Changes to an antibody Fv directed at a Mos1 transposase HTH domain-containing protein

The target was the Mos1 transposase HTH domain-containing protein of Parelaphostrongylus tenuis, possibly a single domain of it.

Target sequence: MELNREQKRLLMISEYKVGTNAADTVRRINEAWDEGTVGKTAVYDNFKEFKAGNERYRFRRRLL

Starting Fv, numbered sequentially along each chain: VH: EVQLVQSGGDLVQPGGSLRLSCAVSGFTFIFSLMTWVRQAPGRGLEWVSLIGILGNTFYADSVKGRFTISRDNSKNTLYLQMNSLRVEDTAVYYCARTYVTIGTSEAFDYWGQGTLVTVSS VL: DIQMTQSPSALSASVGDRVTITCQASQDISRFLNWYQQKPGKAPKLLIYDASKLHTGVPSRFSGGGSGTDFTFTISSLQPEDIATYYCHQTFGEQTTFGQGTKVELK

Predicted starting complex, target first:
């Protein structure tokens, strides 16, 4: 099953929301779909964007 | 058309078990986070559990260890297995789709019709 | 857990009145707040997400605002079909929680 860009991003958001780190997210998505469905760089870049969006609305100081 | 059709509500005794079902149509279930929310008679809303797209699960402290959320993507169906039921679990149980925004906020944008679970001696 | 306190618990208003409900969080939750409408015997219905964004199909008389700890929900001109209980809902914490609800009745 080939995923479009929006579907891949939704998987990344879902994993981010449930607390999965970026490395495990790469593994879990590629295990659930085909190997190579998402790349490490794409997942890390999206996670950075999600964290920045969260911090744009508030200043959270719990973990770095 | 989006539909979340619930079943499995019943009257059970304390310590009993029950499985609720939520059959989904009108959206792509395999790409959706799903949630259970309950409402005791005459009371407000209480979140119960969340299941992610890839099957990670989370529970309210009040049900952790007793309730299990699960999904069967081949049947477009969400489940809640409730064990060791207590009188305080008496409520209308709703399933809902969880919409997630870029800011990682979430909202419950489509809801099932609710099913009553009564736990009474 | 993050506690959400709504004010008032109940109100009576006439058709056409401006209705305002407030919701206060026990800690800073940024904009991670939603508003739901629930009529007796029915499931809740999402009206507003991310503090101020209208869900698809929601009439423009509904609005939301605020961030941090203090949030408002407004019906600019109350209609008979708006008689319901309204809930705020925070999604910042690991344990998502709802306010206790505000019952809106006709005067």
């Amino acid at each position: 099953m080939e995923l479009n860009r929006e579907q891949k991003r939704l998987l990344m958001i879902s994993e981010y929301k449930v607390g999965t780190n970026a490395a495990d997210t790469v593994r879990r998505i590629n295990e659930a779909w085909d190997e190579g469905t998402v790349g490490k760089t794409a997942v890390y870049d999206n996670f950075k964007e999600f964290k920045a969006g969260n911090e744009r609305y508030r200043f959270r100081r719990r973990l770095l | 058309e989006v539909q979340l059709v619930q079943s499995g509500g019943d009257l059970v005794q304390p310590g009993g078990s029950l499985r609720l079902s939520c059959a989904v149509s009108g959206f792509t279930f395999i790409f959706s986070l799903m949630t259970w929310v309950r409402q005791a008679p005459g009371r407000g809303l209480e979140w119960v559990s969340l299941i992610g797209i890839l099957g990670n699960t989370f529970y309210a402290d009040s049900v952790k260890g007793r309730f299990t959320i699960s999904r069967d993507n081949s049947k477009n169906t969400l489940y809640l297995q409730m064990n060791s039921l207590r009188v305080e679990d008496t409520a209308v149980y709703y399933c809902a789709r969880t919409y997630v925004t870029i800011g990682t906020s979430e909202a419950f944008d489509y809801w099932g019709q609710g099913t009553l679970v009564t736990v009474s001696s | 857990d993050i506690q959400m306190t709504q004010s008032p618990s109940a109100l009576s208003a006439s058709v056409g009145d401006r209705v305002t409900i407030t919701c206060q969080a026990s800690q800073d939750i940024s904009r991670f707040l939603n508003w739901y409408q629930q009529k007796p015997g029915k499931a809740p219905k999402l009206l507003i997400y991310d503090a101020s964004k209208l869900h698809t199909g929601v009439p423009s008389r509904f609005s939301g605002g605020g961030s941090g700890t203090d949030f408002t929900f407004t019906i600019s001109s109350l209609q008979p079909e708006d008689i319901a209980t309204y809930y705020c809902h925070q999604t910042f914490g690991e344990q998502t929680t709802f306010g206790q609800g505000t019952k809106v009745e006709l005067k």

All structures and changes in binding described here were predicted by computation, and none was measured.

Candidate 1. Heavy-chain I102F + light-chain D28G yielded a binder predicted to grip the target about as firmly as the reference, at this stage the starting design. In CDR-H3, heavy-chain Ile102 had only grazed target Arg9, whereas the phenylalanine lay against target Phe50. Nearby, heavy-chain Thr104 lost its contact with target Tyr16, which may have offset the new aromatic pairing. Light-chain position 28, in CDR-L1, made no lasting contact as aspartate or glycine. Neither change was kept.

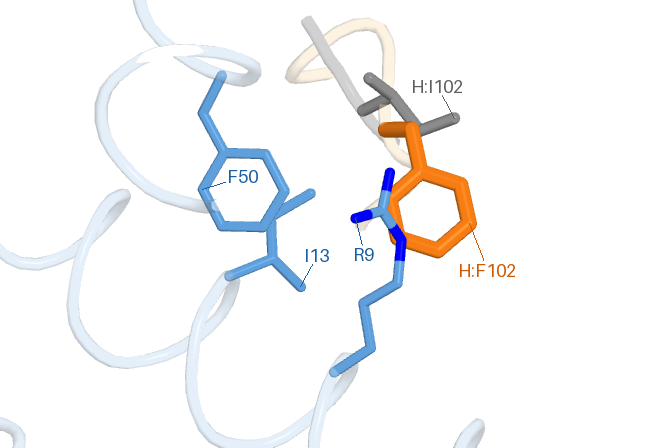
Heavy-chain I102F near target Arg9, Ile13 and Phe50, with the old side chain in gray, the new one in orange and target residues in blue. Only one of the repeated predictions is pictured each time, with dashes for its possible hydrogen bonds; the text goes by what most predictions agree on, which may be fewer bonds.

Candidate 2. Versus the reference, heavy-chain L54Y + light-chain T91M was predicted to bind worse. Heavy-chain Leu54, in CDR-H2, had nestled among target Leu11, Glu15, Arg28, Ile29 and Trp33, with a backbone hydrogen bond to Arg28. Light-chain Thr91, in CDR-L3, had only brushed target Lys17. The candidate could not be placed reliably on the target, so its contacts were unknown. Tyrosine may have fitted the leucine's site poorly, although the methionine could also have been responsible. The reference stood.

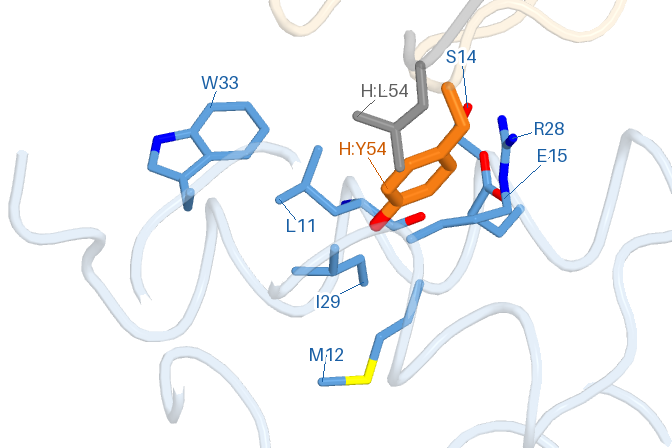
Heavy-chain L54Y, laid onto the reference pose, among target Leu11, Glu15, Arg28, Ile29 and Trp33.

Candidate 3. Carrying heavy-chain T104S + light-chain R31K, the binder formed a predicted interaction that roughly matched that of the reference. Serine preserved the backbone hydrogen bond from CDR-H3 to target Lys17 but, lacking threonine's methyl group, no longer leaned on target Tyr16. The lysine in CDR-L1 gave up the arginine's contact with target Tyr57. Heavy-chain Glu106 also lost its salt bridge to target Lys17, while heavy-chain Ile102 reached target Phe50. The lost contacts were apparently modest or compensated, and the reference was unchanged.

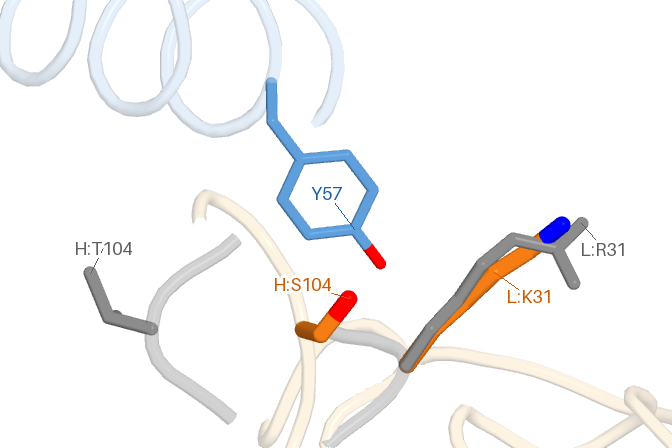
Heavy-chain T104S and light-chain R31K, with the reference laid onto the new pose and target Tyr57 drawn.

Candidate 4. Heavy-chain L54G + light-chain D28N gave a binder expected to hold the target less firmly than the reference. No dependable pose emerged. Glycine removed the side chain that had filled the space beside target Leu11, Ile29 and Trp33, and it would also make the loop more flexible. Since light-chain Asp28 had no stable contact to lose, the missing leucine was the likelier cause. Both changes were dropped.

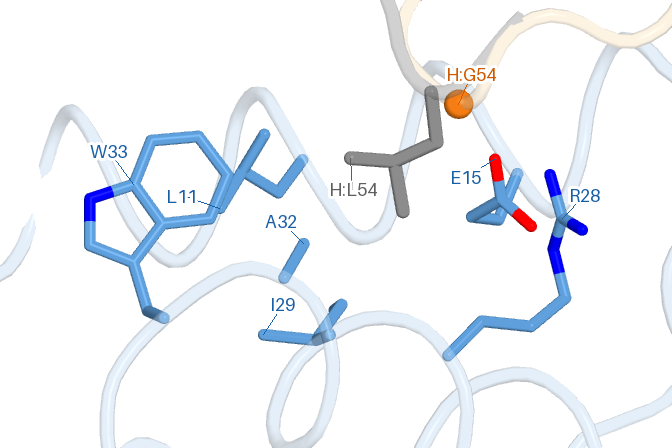
Heavy-chain L54G, laid onto the reference pose, beside target Leu11, Arg28, Ile29, Ala32 and Trp33.

Candidate 5. Against the reference, heavy-chain L50T + light-chain D28P bound worse in the prediction. Heavy-chain Leu50, in CDR-H2, had made only glancing contact with target Val18, and light-chain Asp28 had no steady partner. The candidate's position on the target was uncertain, and these sparse contacts did not explain the loss. Either change might have disturbed the shape of its loop, and neither was kept.

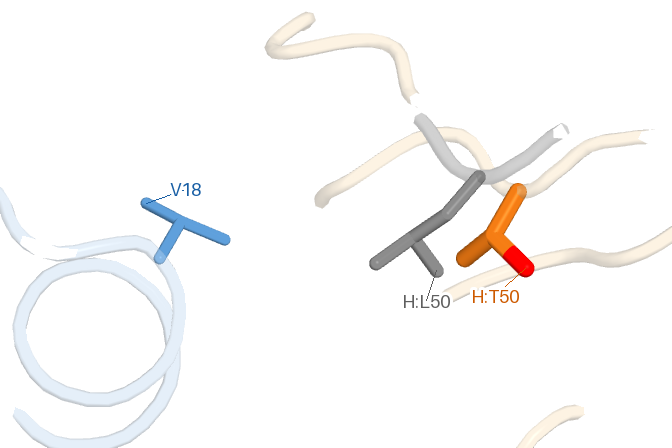
Heavy-chain L50T beside target Val18.

Candidate 6. With heavy-chain T104D + light-chain S30R, the modelled interaction was weaker than that of the reference. Heavy-chain Thr104 had rested on target Tyr16, while light-chain Ser30, in CDR-L1, had made no consistent contact. The candidate gave no trustworthy pose. A carboxylate is costly to strip of water and may have suited the aromatic surroundings poorly, but its effect could not be separated from the arginine's. The reference remained.

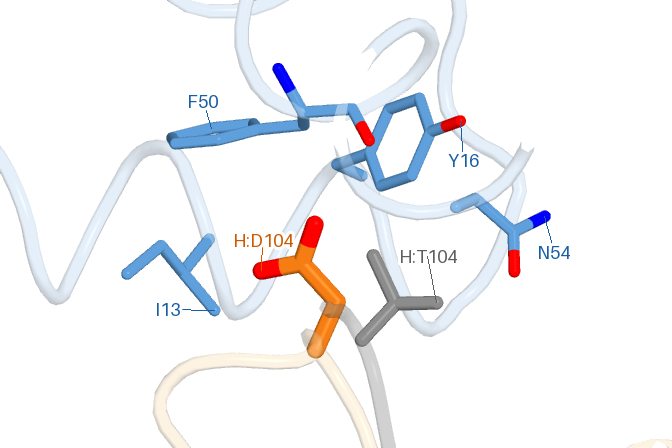
Heavy-chain T104D, laid onto the reference pose, near target Ile13, Tyr16, Phe50 and Asn54.

Candidate 7. Heavy-chain N56K + F58G + I102Y yielded a binder predicted to grip the target more firmly than the reference. In CDR-H2, the lysine kept the asparagine's contact with target Val18 but lost its hydrogen bonds to target Thr20 and Arg28, and the glycine gave up the phenylalanine's contact with Val18. In CDR-H3, the tyrosine settled against target Arg9, which isoleucine had scarcely reached, and hydrogen-bonded to target Glu49. Elsewhere, light-chain Asp28 gained a salt bridge to target Arg58, and light-chain Ser67 a hydrogen bond to target Arg61. A ring tipped with a hydroxyl plausibly suited the charged pair near heavy-chain position 102, though no single change could be credited. All three were carried forward in the new reference.

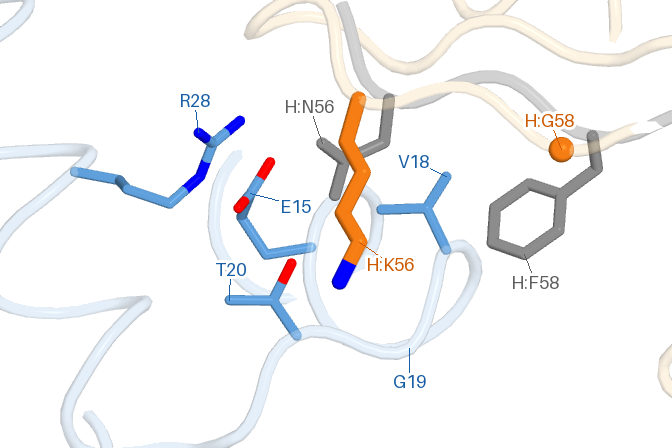
Heavy-chain N56K and F58G near target Glu15, Val18, Gly19, Thr20 and Arg28.

Candidate 8. Versus the new reference, heavy-chain G55P + Y102R + G103R was computed to bind worse. The proline in CDR-H2, like the glycine before it, merely skimmed target Arg28. Heavy-chain Arg102 made a backbone hydrogen bond to target Arg9 but lost the tyrosine's packing there and its bond to target Glu49. Heavy-chain Arg103 found no partner, where glycine had lightly touched target Asn54. Light-chain Asp28 and Arg31 lost their respective links to target Arg58 and Tyr57. Added positive charge near target Arg9 may have been unfavorable, as may the loss of flexible glycines. The changes were discarded.

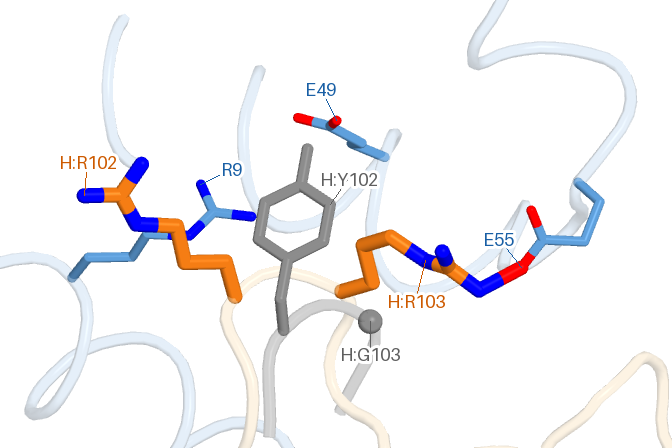
Heavy-chain Y102R and G103R near target Arg9, Glu49 and Glu55.

Candidate 9. Carrying heavy-chain F31V + I53V, the binder formed a predicted interaction far weaker than that of the reference. Heavy-chain Phe31, in CDR-H1, had covered target Met1, Leu3, Gln7 and Trp33. Heavy-chain Ile53, in CDR-H2, had lain against target Leu10, Leu11 and Ser14, with a backbone hydrogen bond to Ser14. No reliable pose was found for the candidate. Both changes shrank side chains on a largely hydrophobic surface, probably leaving it poorly covered. Neither was kept.

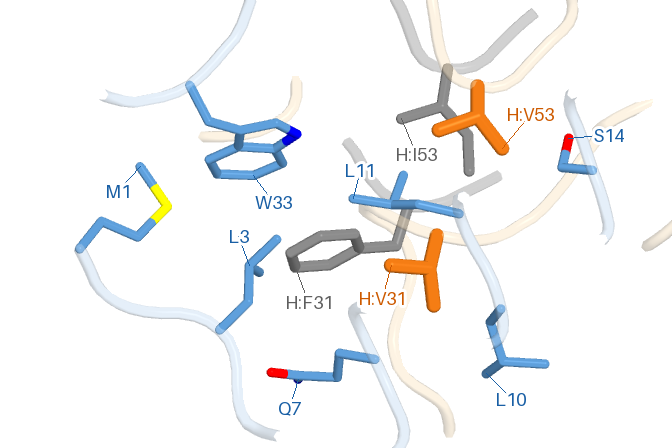
Heavy-chain F31V and I53V near target Leu3, Gln7, Leu10, Leu11, Ser14 and Trp33.

Candidate 10. Heavy-chain Y102L + T104D produced a binder expected to grip less firmly than the reference. Leucine still met target Arg9 but had no hydroxyl to offer target Glu49. The aspartate kept the contact with target Tyr16 and the backbone bond to target Lys17, and added a salt bridge to that lysine, but lost threonine's contact with target Phe50. The bridge between light-chain Asp28 and target Arg58 also disappeared. The new ion pair apparently did not repay these losses, and the reference stood.

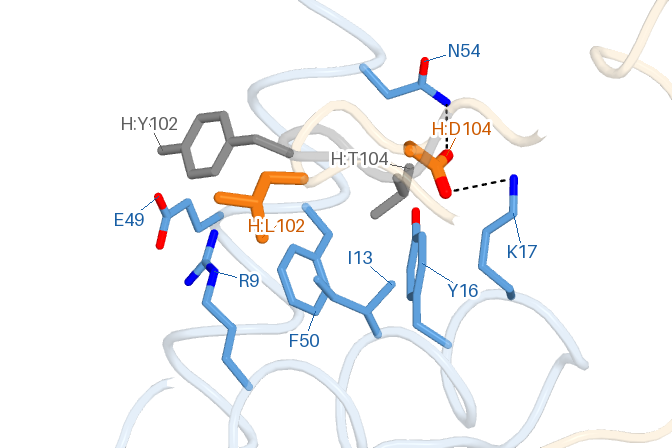
Heavy-chain Y102L and T104D near target Arg9, Tyr16, Lys17, Glu49 and Phe50.

Candidate 11. Relative to the reference, heavy-chain F31Y + K56R was predicted to bind worse. The tyrosine retained target Trp33 but lost phenylalanine's contacts with target Met1, Leu3 and Gln7. The arginine stayed on target Val18 and added a hydrogen bond to target Thr20, while light-chain Asp28 and Ser67 lost their bonds to target Arg58 and Arg61. The extra hydroxyl may have displaced the ring from its mostly nonpolar site. Both changes were set aside.

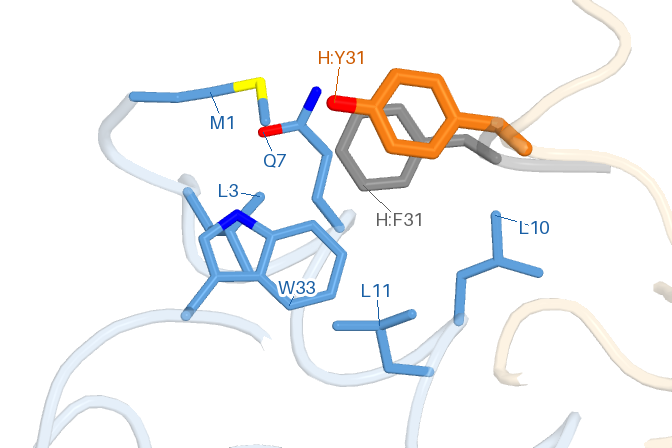
Heavy-chain F31Y near target Met1, Leu3, Gln7, Leu10, Leu11 and Trp33.

Candidate 12. With heavy-chain E106A + light-chain D28Y, the computed interaction was stronger than that of the reference. Each change removed a salt bridge, from the CDR-H3 glutamate to target Lys17 and from the aspartate to target Arg58. The alanine hardly reached Lys17, but the tyrosine spread across target Asn54, Glu55, Tyr57 and Arg58, hydrogen-bonding to the backbone of Asn54, Tyr57 and Arg58. Light-chain Phe92 also came to rest on target Asn54, while light-chain Ser67 lost its bond to target Arg61. Broad ring contact combined with hydrogen bonding probably outweighed the lost ion pairs. This candidate became the reference.

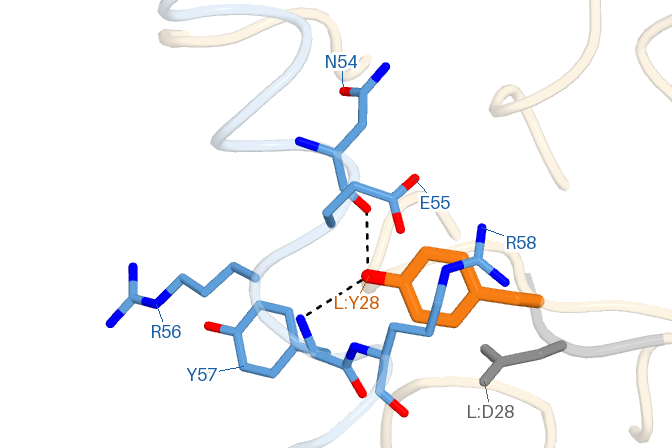
Light-chain D28Y against target Asn54, Glu55, Arg56, Tyr57 and Arg58.

Candidate 13. Heavy-chain I30S + G58K yielded a binder predicted to hold the target more firmly than the reference. Heavy-chain position 30, in CDR-H1, had no lasting target contact before or after, but neighboring Phe31 gained one with target Leu10. The lysine restored the contact with target Val18 that had been absent with glycine, presumably through its aliphatic stem. Either effect could have contributed, and both changes passed into the reference.

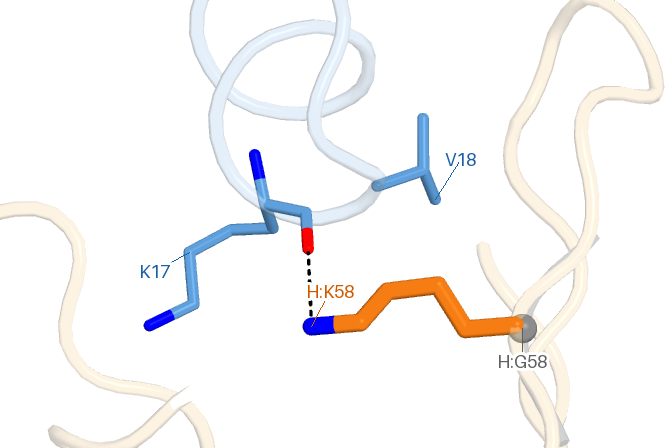
Heavy-chain G58K beside target Lys17 and Val18.

Candidate 14. Versus the reference, heavy-chain F31I + V100M bound far worse in the model. The phenylalanine had engaged target Leu3, Gln7, Leu10, Leu11 and Trp33, whereas isoleucine only brushed Gln7 and Leu10. In CDR-H3, methionine extended valine's contact with target Ile13 to target Leu10 and Lys17. However, heavy-chain Thr104 lost contact with Ile13, and heavy-chain Tyr102 lost a backbone hydrogen bond to target Arg9. Hydrophobicity alone seemed insufficient at heavy-chain position 31, though the methionine may also have unsettled its own loop. Neither change was kept.

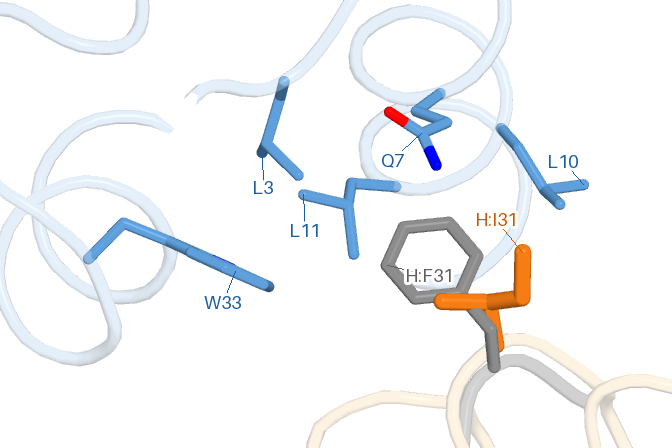
Heavy-chain F31I near target Leu3, Gln7, Leu10, Leu11 and Trp33.

Candidate 15. Carrying heavy-chain I53W + Y102P + light-chain F32A, the binder formed a modelled interaction far weaker than that of the reference. Tryptophan touched target Leu11 and Trp33 but lost isoleucine's contacts with target Leu10 and Ser14, including the backbone hydrogen bond. Proline left target Arg9 for target Leu10 and Tyr57, and the alanine in CDR-L1 lost phenylalanine's contact with target Asn54. Light-chain Phe92 reached target Gly53, but heavy-chain Phe31 came away from target Leu3, Gln7 and Leu10. The bulky indole may have pried the hydrophobic surfaces apart, although the three effects could not be separated. The reference was retained.

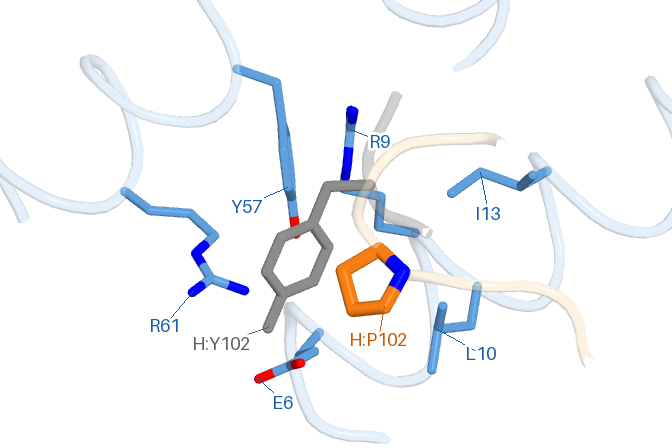
Heavy-chain Y102P near target Glu6, Arg9, Leu10, Ile13, Tyr57 and Arg61.

Candidate 16. Heavy-chain A106E + light-chain R31K gave a binder predicted to grip about as firmly as the reference. The glutamate re-formed its salt bridge to target Lys17. The lysine rested on target Tyr57 as arginine had, while light-chain Ser67 lost contact with that ring. Restoring the bridge brought no evident gain, which suggested that it mattered little and that light-chain Tyr28 was the likelier source of the gain in candidate 12. The reference was unchanged.

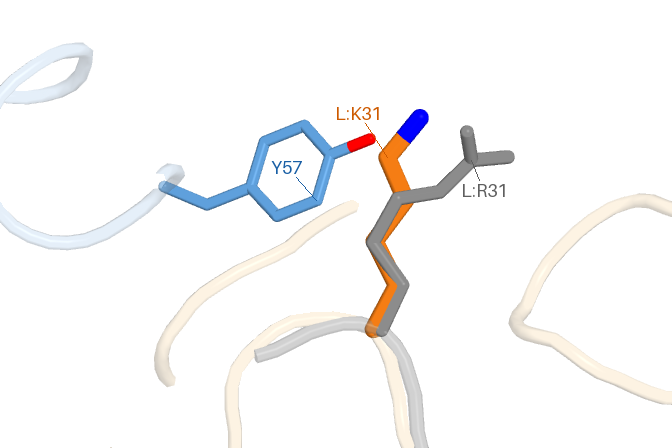
Light-chain R31K beside target Tyr57.

Candidate 17. Against the reference, heavy-chain L54Q + light-chain F92Y was predicted to bind far worse. The leucine had sat among target Leu11, Glu15, Arg28 and Ile29, and the phenylalanine, in CDR-L3, against target Asn54. The candidate could not be positioned with confidence. Glutamine is close to leucine in size but polar, so this result and those with tyrosine and glycine suggested a site sensitive to both shape and hydrophobicity. An effect of the light-chain change could not be excluded, and neither was kept.

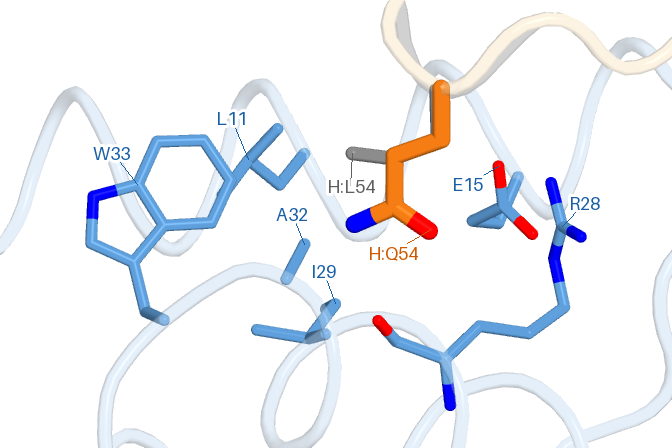
Heavy-chain L54Q, laid onto the reference pose, among target Leu11, Glu15, Arg28, Ile29, Ala32 and Trp33.

The best design overall was candidate 13, which had a confidently modelled interface and was predicted to bind far better than the starting Fv. It differed from the start by heavy-chain I30S + N56K + F58K + I102Y + E106A and light-chain D28Y.

Final sequence: VH: EVQLVQSGGDLVQPGGSLRLSCAVSGFTFSFSLMTWVRQAPGRGLEWVSLIGILGKTKYADSVKGRFTISRDNSKNTLYLQMNSLRVEDTAVYYCARTYVTYGTSAAFDYWGQGTLVTVSS VL: DIQMTQSPSALSASVGDRVTITCQASQYISRFLNWYQQKPGKAPKLLIYDASKLHTGVPSRFSGGGSGTDFTFTISSLQPEDIATYYCHQTFGEQTTFGQGTKVELK

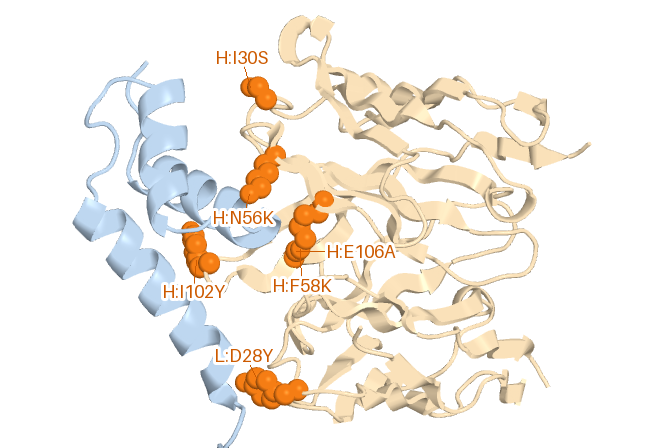
The whole final complex, with the target in pale blue, the binder in pale orange and the side chains that differ from the start as orange spheres.

The predictions favored, above all, close nonpolar coverage of the target surface formed by Leu3, Leu10, Leu11, Ile29 and Trp33. Heavy-chain Phe31, Ile53 and Leu54 supplied it, the latter two also making backbone hydrogen bonds to target Ser14 and Arg28. Every candidate that altered one of these residues fared worse, though always with other changes present.

Around that patch, the predictions favored tyrosine at light-chain position 28, against target Asn54 to Arg58, and at heavy-chain position 102, against target Arg9. The latter's bond to target Glu49 was absent from the final model and so seemed dispensable. Lysines at heavy-chain positions 56 and 58 flanked target Val18, while heavy-chain Val100 and Thr104 offered compact side chains to target Ile13, with the threonine also meeting target Tyr16 and Phe50. Light-chain Phe32 and Phe92 covered target Asn54. Arginine or lysine appeared acceptable at light-chain position 31, as did alanine or glutamate at heavy-chain position 106.

The predictions argued against shrinking, enlarging or adding polarity to the side chains at heavy-chain positions 31, 53 and 54, against aspartate at heavy-chain position 104, and against trading close packing for a salt bridge to target Lys17.